The target is a DUF1311 domain-containing protein from Enterobacterales. Its site is a largely helical surface, bordered by a loop and mixing hydrophobic patches with charged side chains.

Target sequence: MKIKLLALLICLPVVSFAKEPQTCNSSMQSHPDMIDCIQTSTKKIEDSIKEIITKSGKEYSIDMAFYNSQRKSISERCSLYNSMEGQRTDLIENQCEYDGVEQLNDFIKTYMKTVDNY

Starting 80-residue minibinder: NQQQIQAIQQLQQQLQQMYQQIMAQLKAMKAEAEKLRKAGILPEEAKQLEKELDEMMEFVARKHEDAQISLMVQVFMLKN

The two are predicted to dock like this:
Amino acid sequence: MKIKLLALLICLPVVSFAKEPQTCNSSMQSHPDMIDCIQTSTKKIEDSIKEIITKSGKEYSIDMAFYNSQRKSISERCSLYNSMEGQRTDLIENQCEYDGVEQLNDFIKTYMKTVDNY
Amino acid sequence: NQQQIQAIQQLQQQLQQMYQQIMAQLKAMKAEAEKLRKAGILPEEAKQLEKELDEMMEFVARKHEDAQISLMVQVFMLKN
Repeated sequence: MKIKLLALLICLPVVSFAKEPQTCNSSMQSHPDMIDCIQTSTKKIEDSIKEIITKSGKEYSIDMAFYNSQRKSISERCSLYNSMEGQRTDLIENQCEYDGVEQLNDFIKTYMKTVDNY
Repeated sequence: NQQQIQAIQQLQQQLQQMYQQIMAQLKAMKAEAEKLRKAGILPEEAKQLEKELDEMMEFVARKHEDAQISLMVQVFMLKN
């Protein structure tokens, strides 16, 4: 079944003609650019989670109240780093936010697959 | 030190190149599956493969971004 479709794709040529996506590594020249990149990446994941909830939330018993509660918890624990001072604190706090939101996304995806396979 | 920073920055460049190659391959595979589906050749299997490739591209993009953010922060910490 899946092996047959893979066999049909064996002769595909490799084409590396795609627009280069912007990543955080391209922005690491200044502290404000680093923060902006992390926050942009975090927002992309947040928007993805919100889209999942809008389109499929009822089916999986997840809603915006669940998301808002989880997102608030992430911000509260990450804000602990704000008791420190300096430019390092901003980066650490923003990375904490990104990691938290990414972990929430992974949980939602795993939970949905678990429900689908039950 | 400067040697560690340089090594991390070289790794970032290697990861970016690898990411671009993997994504180009996945996009090409998806385009071919789309052609098969539209031509009516194994259309349900092609549709399923398109979905699996989208999921794989999303996973690869997320893991690449995770790695790049972590490495960017590490370079900043070594400089400061």

All structures and binding effects described here were computed, and none was measured.

At the start, the binder's second helix laid Ile69, Met72, Phe76 and Met77 along the target, with salt bridges from its other end to target Glu102, Asp106, Lys109 and Lys113. The first helix reached the target loop at Thr23 and Asn25.

Trial 1 changed Glu65 to Gln in the binder's second helix, and predicted binding was stronger. The glutamate had packed and hydrogen-bonded against target Ser41, whereas the glutamine did both with target Tyr98. A neutral amide, able to donate as well as accept hydrogen bonds, probably suited this spot better than a charge. The mutant became the running best.

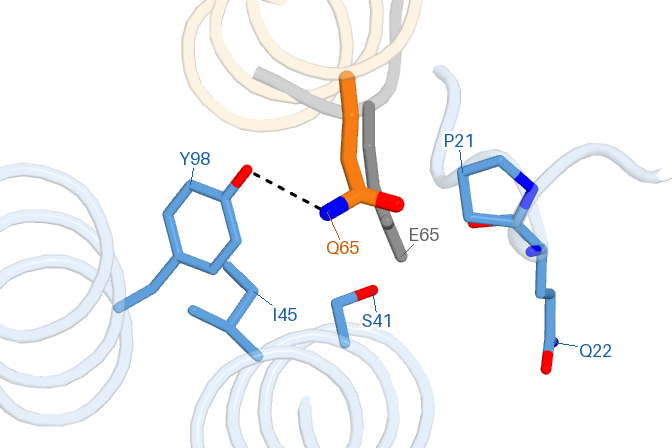
Glu65 to Gln near target Ser41 and Tyr98, with the old side chain gray, the new one orange and target residues blue. Throughout, dashed lines are the polar contacts of just the one model drawn; the text counts only contacts that most of the models share.

Trial 2, Arg62 to Met on the same helix, left predicted binding about the same and was not kept. Salt bridges to target Glu102 and Asp106 gave way to packing on Ile45, while contact with Glu102 remained. The pose shifted and new hydrogen bonds formed elsewhere, which may have offset the lost charge pairs.

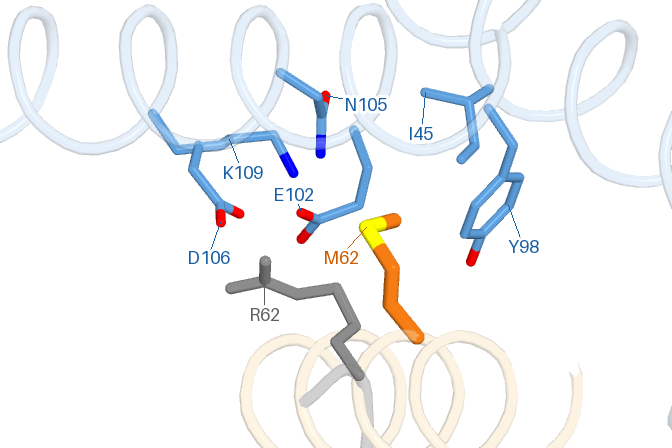
Arg62 to Met, with target Ile45, Glu102 and Asp106.

In trial 3, Val73 to Ala made the modelled interface deteriorate sharply. The valine had rested against target Gln95, and the mutant could not be placed reliably. Shrinking a side chain within the binder's hydrophobic strip may have left a gap.

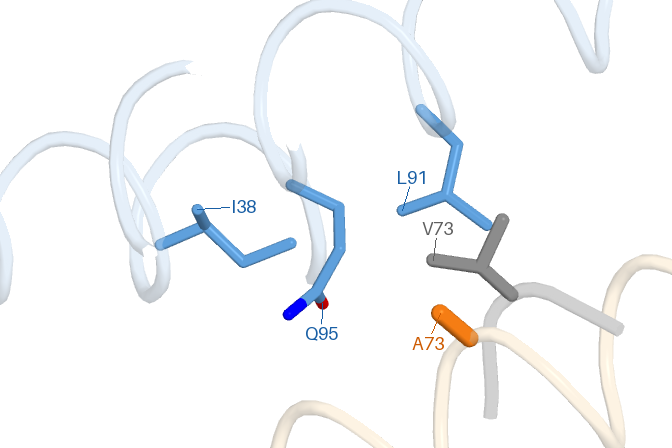
Val73 to Ala beside target Ile38, Leu91 and Gln95.

With Gln65 to Leu in trial 4, predicted binding was weaker. Leucine packed against target Cys24 and Tyr98 but could not supply the hydrogen bond to Tyr98. The binder moved, and its Arg62 lost both salt bridges. Hydrophobic bulk alone seemed insufficient at position 65.

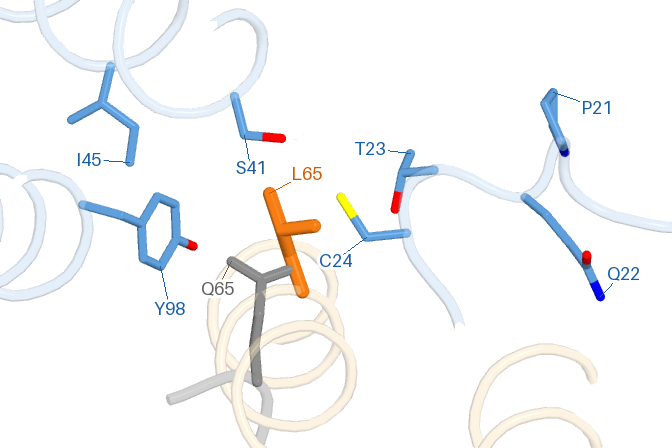
Gln65 to Leu, with target Cys24, Ser41 and Tyr98.

Trial 5 changed Arg62 to Tyr, and the modelled interface improved. In place of salt bridges to target Glu102 and Asp106, the tyrosine packed on Ile45 and made a backbone hydrogen bond to Tyr98. In the shifted pose, binder Gln16 bonded to target Thr23 and binder Glu58 to target Ser48, while Gln65 and Asp66 gave up their bonds to Tyr98. Methionine had also reached Ile45 without a gain, so the ring's shape or the new pose probably mattered. This design, carrying Gln65 and Tyr62, became the running best.

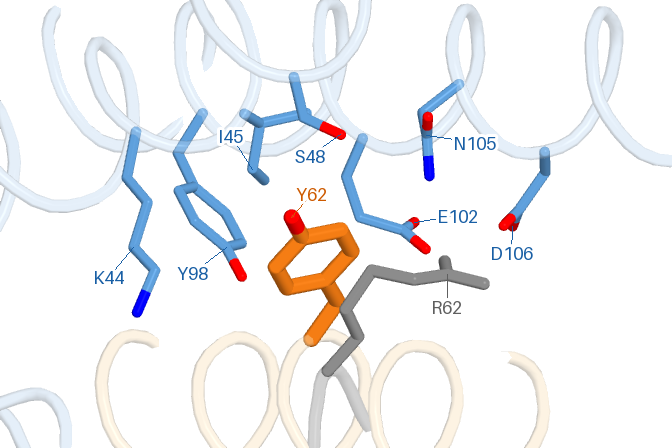
Arg62 to Tyr among target Ile45, Tyr98, Glu102 and Asp106.

Met77 to Leu, near the end of the second helix, weakened predicted binding in trial 6. Both side chains lay against target Arg88, so the local contact did not explain the result. Farther away, the binder's Glu58 and Tyr62 lost their hydrogen bonds, hinting that branched leucine seated the helix less well than flexible methionine.

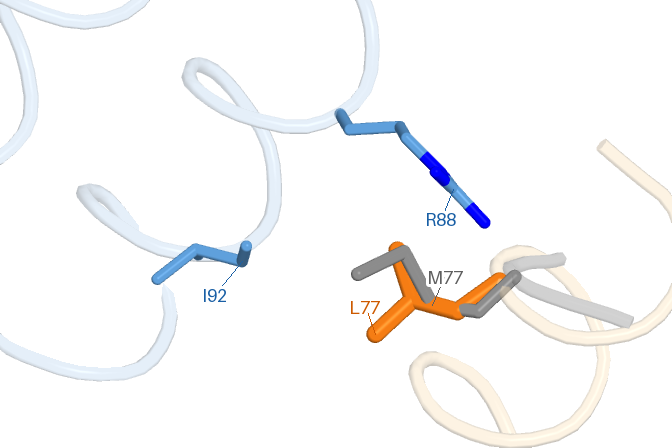
Met77 to Leu next to target Arg88 and Ile92.

In trial 7, Glu58 to Ala, predicted binding was much weaker. The glutamate had held a hydrogen bond to target Ser48 and a salt bridge to Lys109. Alanine could make neither, and no dependable pose emerged, suggesting that these bonds anchored this part of the second helix.

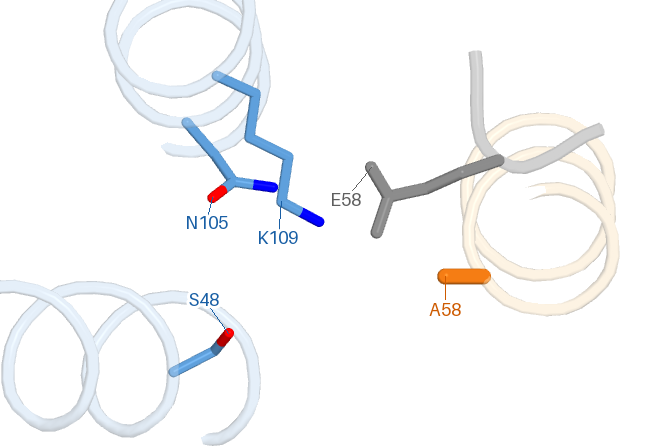
Glu58 to Ala, with target Ser48, Asn105 and Lys109.

The modelled interface deteriorated greatly in trial 8, which changed Gln68 to Leu. On the second helix, the glutamine had packed against target Thr23, but the leucine only grazed Cys24. The pose moved, breaking the links from binder Gln16 to target Thr23 and from binder Glu58 to target Ser48.

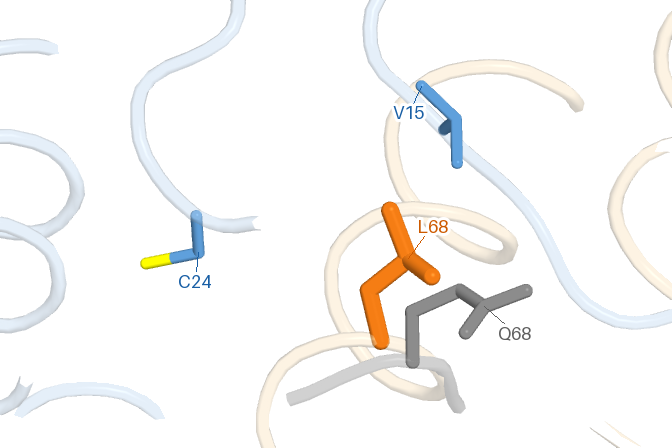
Gln68 to Leu near target Val15 and Cys24, with the old binder laid onto the new pose.

Trial 9 took Gln12 to Met on the first helix, and predicted binding fell steeply. The glutamine had packed on target Asn25 and hydrogen-bonded to both the backbone and side chain of Ser26. Methionine touched both residues but made neither bond, and binder Gln16 lost hold of Thr23. This polar loop appeared to need more than a side chain of suitable size.

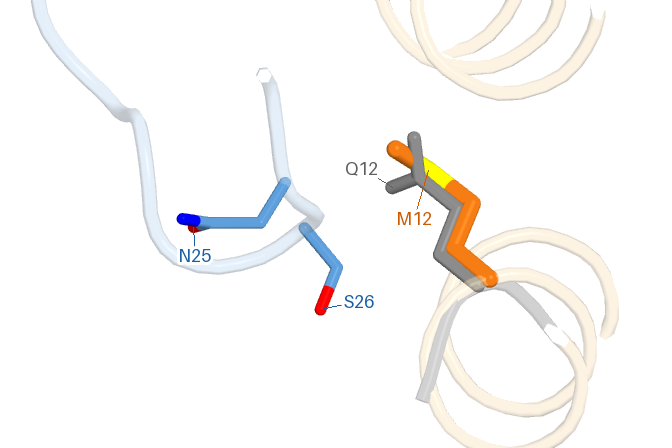
Gln12 to Met at target Asn25 and Ser26, with the old binder laid onto the new pose.

Gln9 to Glu, in trial 10, made no appreciable difference to predicted binding and was not carried forward. Either side chain merely brushed target Ser26, so this first-helix position was probably too peripheral for the charge to matter.

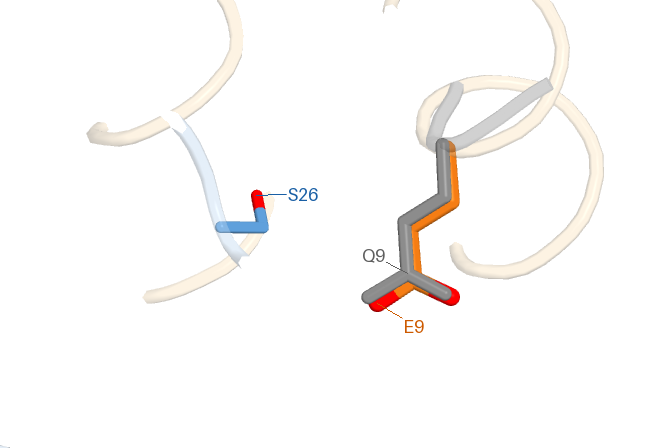
Gln9 to Glu near target Ser26.

Trial 11 changed Gln68 to Ala, and predicted binding was far weaker. Alanine scarcely reached target Thr23 and Cys24, and binder Gln12 and Gln16 lost their packing on the same loop. Taken with leucine, this suggested that glutamine's reach and polar tip helped seat the loop against the binder.

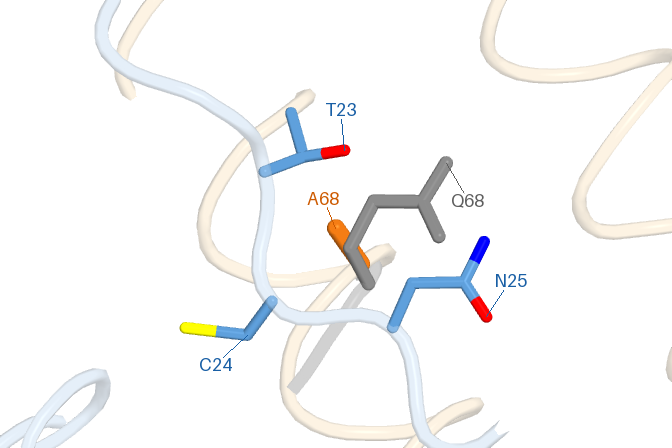
Gln68 to Ala beside target Thr23, Cys24 and Asn25.

With Glu55 to Leu in trial 12, the modelled interface deteriorated markedly. In the running best, this second-helix glutamate had only fleeting contact with target Lys113, and the leucine had no lasting partner. The contacts did not account for so large an effect, though longer-range attraction to the target's lysines may have been lost.

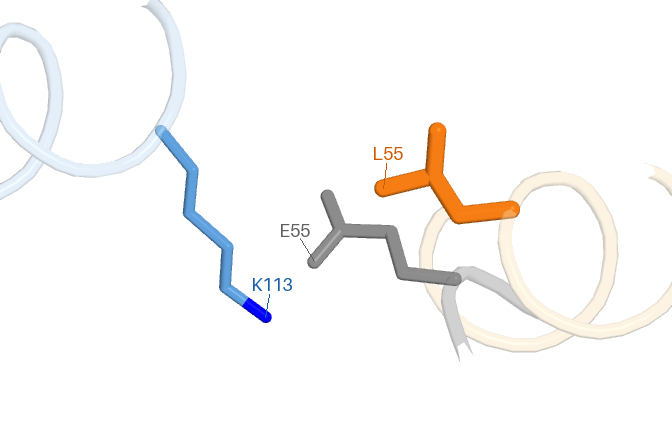
Glu55 to Leu near target Lys113.

In trial 13, Gln12 to Glu gave weaker predicted binding. Glutamate kept the packing on target Asn25 and the hydrogen bonds to Ser26, which may be why it cost less than methionine. However, the binder shifted, bringing its Ala61, Tyr62 and Gln65 onto target Pro21 and losing the bonds to Thr23 and Ser48.

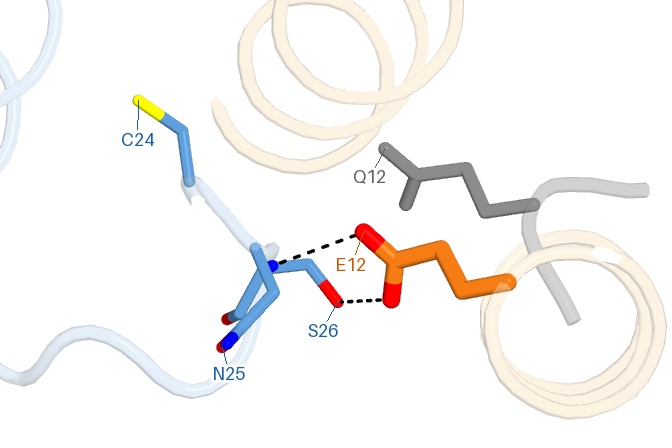
Gln12 to Glu, with target Cys24, Asn25 and Ser26.

Trial 14 reverted Gln65 to Glu, and predicted binding weakened drastically. By then the glutamine was hydrogen-bonding to target Ser41 and the backbone of Gln22 and Cys24, while packing on Cys24 and Tyr98. The mutant had no trustworthy pose. Glutamate cannot donate to backbone carbonyls, and a charge in this enclosed spot was probably costly.

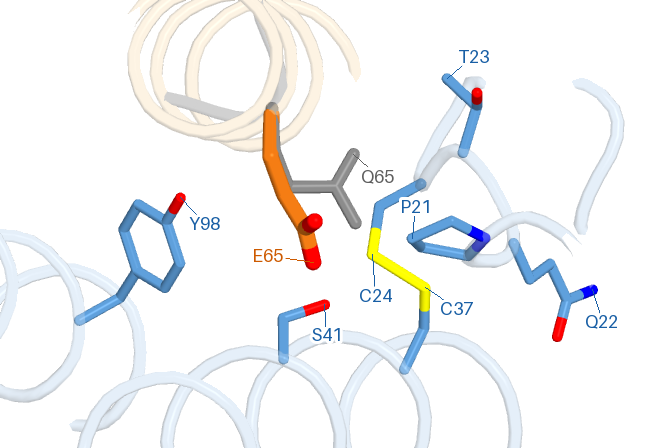
Gln65 to Glu among target Gln22, Cys24, Ser41 and Tyr98, with the variant laid onto the earlier design's pose.

Val75 to Asp, late in the second helix, caused a large deterioration of the modelled interface in trial 15. Valine had packed against target Ser26, whereas aspartate found no stable contact, and the shifted binder lost its bonds to Thr23 and Ser48. Aspartate's charge and poor helix propensity could both have contributed.

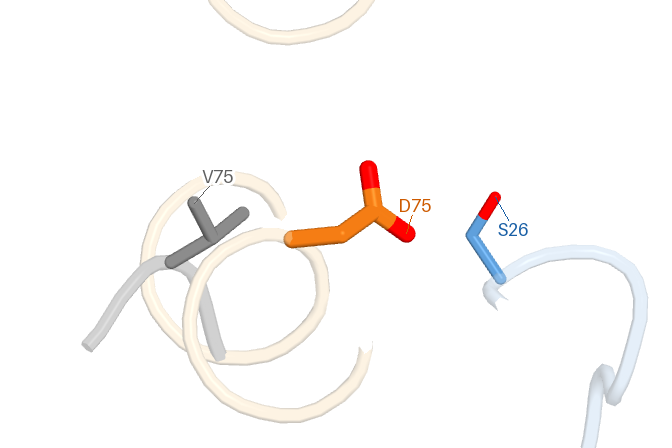
Val75 to Asp next to target Ser26.

Trial 16, His64 to Gln on the same helix, left predicted binding much weaker. The histidine had only skimmed target Thr23, yet the mutant could not be positioned with confidence. So light a contact did not explain the loss.

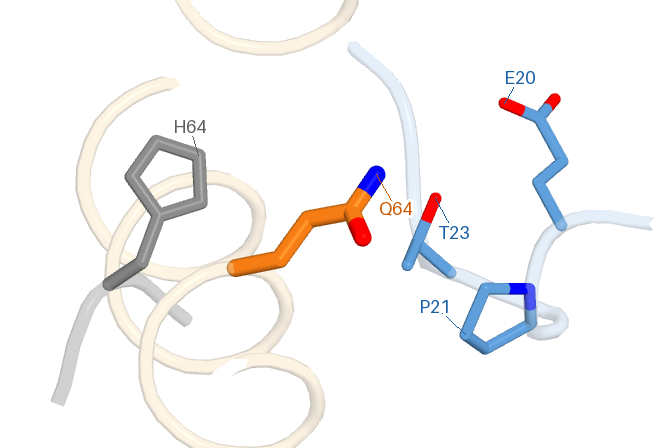
His64 to Gln near target Glu20, Pro21 and Thr23.

For His64 to Arg in trial 17, the modelled interface deteriorated severely. Arginine exchanged the faint contact with target Thr23 for a faint one with Glu20, without forming a salt bridge. The pose shifted, and the bonds to Thr23 and Ser48 went. Both replacements at this position suggested an indirect role for histidine, perhaps in supporting the binder's own shape.

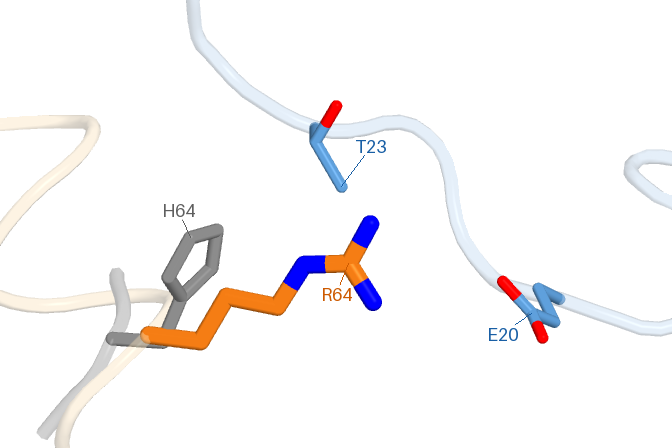
His64 to Arg, with target Glu20 and Thr23.

Trial 18 changed Asp66 to Gln on the second helix, and predicted binding was stronger. The aspartate had packed on target Tyr98 but sat close to the like charge of Asp99. Glutamine kept the packing and hydrogen-bonded to Asp99, apparently turning a repulsion into an attraction. The mutation was kept.

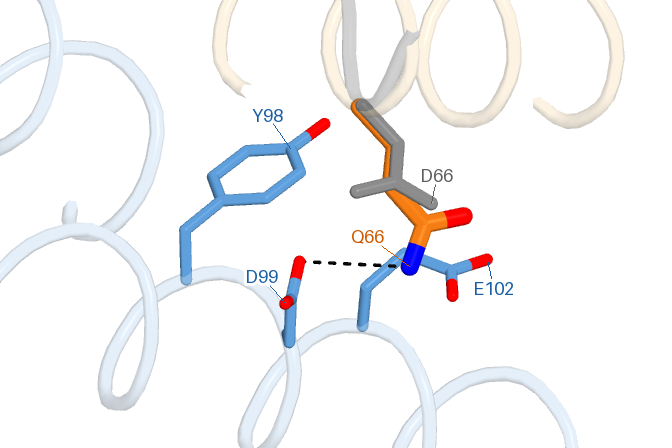
Asp66 to Gln beside target Tyr98, Asp99 and Glu102.

The best design overall combined Arg62 to Tyr, Glu65 to Gln and Asp66 to Gln. Its interface was modelled with confidence, and its predicted binding was far stronger than that of the starting design.

Final sequence: NQQQIQAIQQLQQQLQQMYQQIMAQLKAMKAEAEKLRKAGILPEEAKQLEKELDEMMEFVAYKHQQAQISLMVQVFMLKN

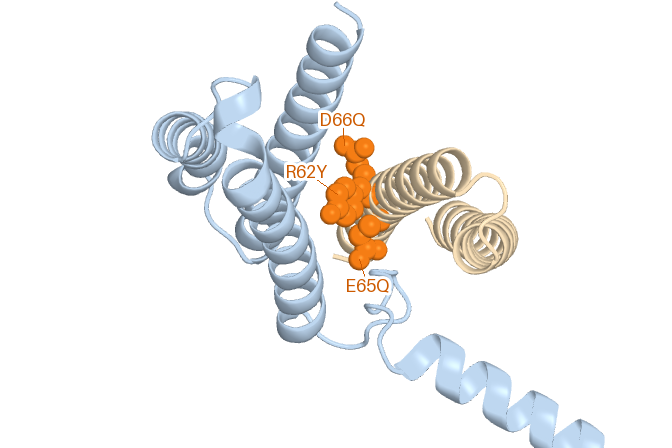
The final complex, with the target pale blue, the binder pale orange and the side chains that differ from the start as orange spheres.

The predictions favored a binder with a hydrophobic strip and neutral polar residues beside it. Binder Ile69, Met72 and Phe76 covered target Cys24, Met34, Ile38 and Leu91, although they were never varied. Around them, the models preferred valine at 73 and 75 and methionine at 77. Near target Tyr98, they favored tyrosine at 62 against Ile45, and glutamine at 65 and 66 for hydrogen bonds to the loop backbone, Ser41 and Asp99.

The target's loop was best served by binder Gln12, Gln16 and Gln68. Charge appeared useful at binder Glu58, facing target Lys109, and binder Lys63 stayed paired with target Glu102 and Asp106. The predictions argued against acids at 12, 65, 66 and 75, hydrophobic replacements for the glutamines at 12, 65 and 68, and trimming 58 or 73 to alanine. They also favored keeping Glu55 and His64, despite how little either touched the target.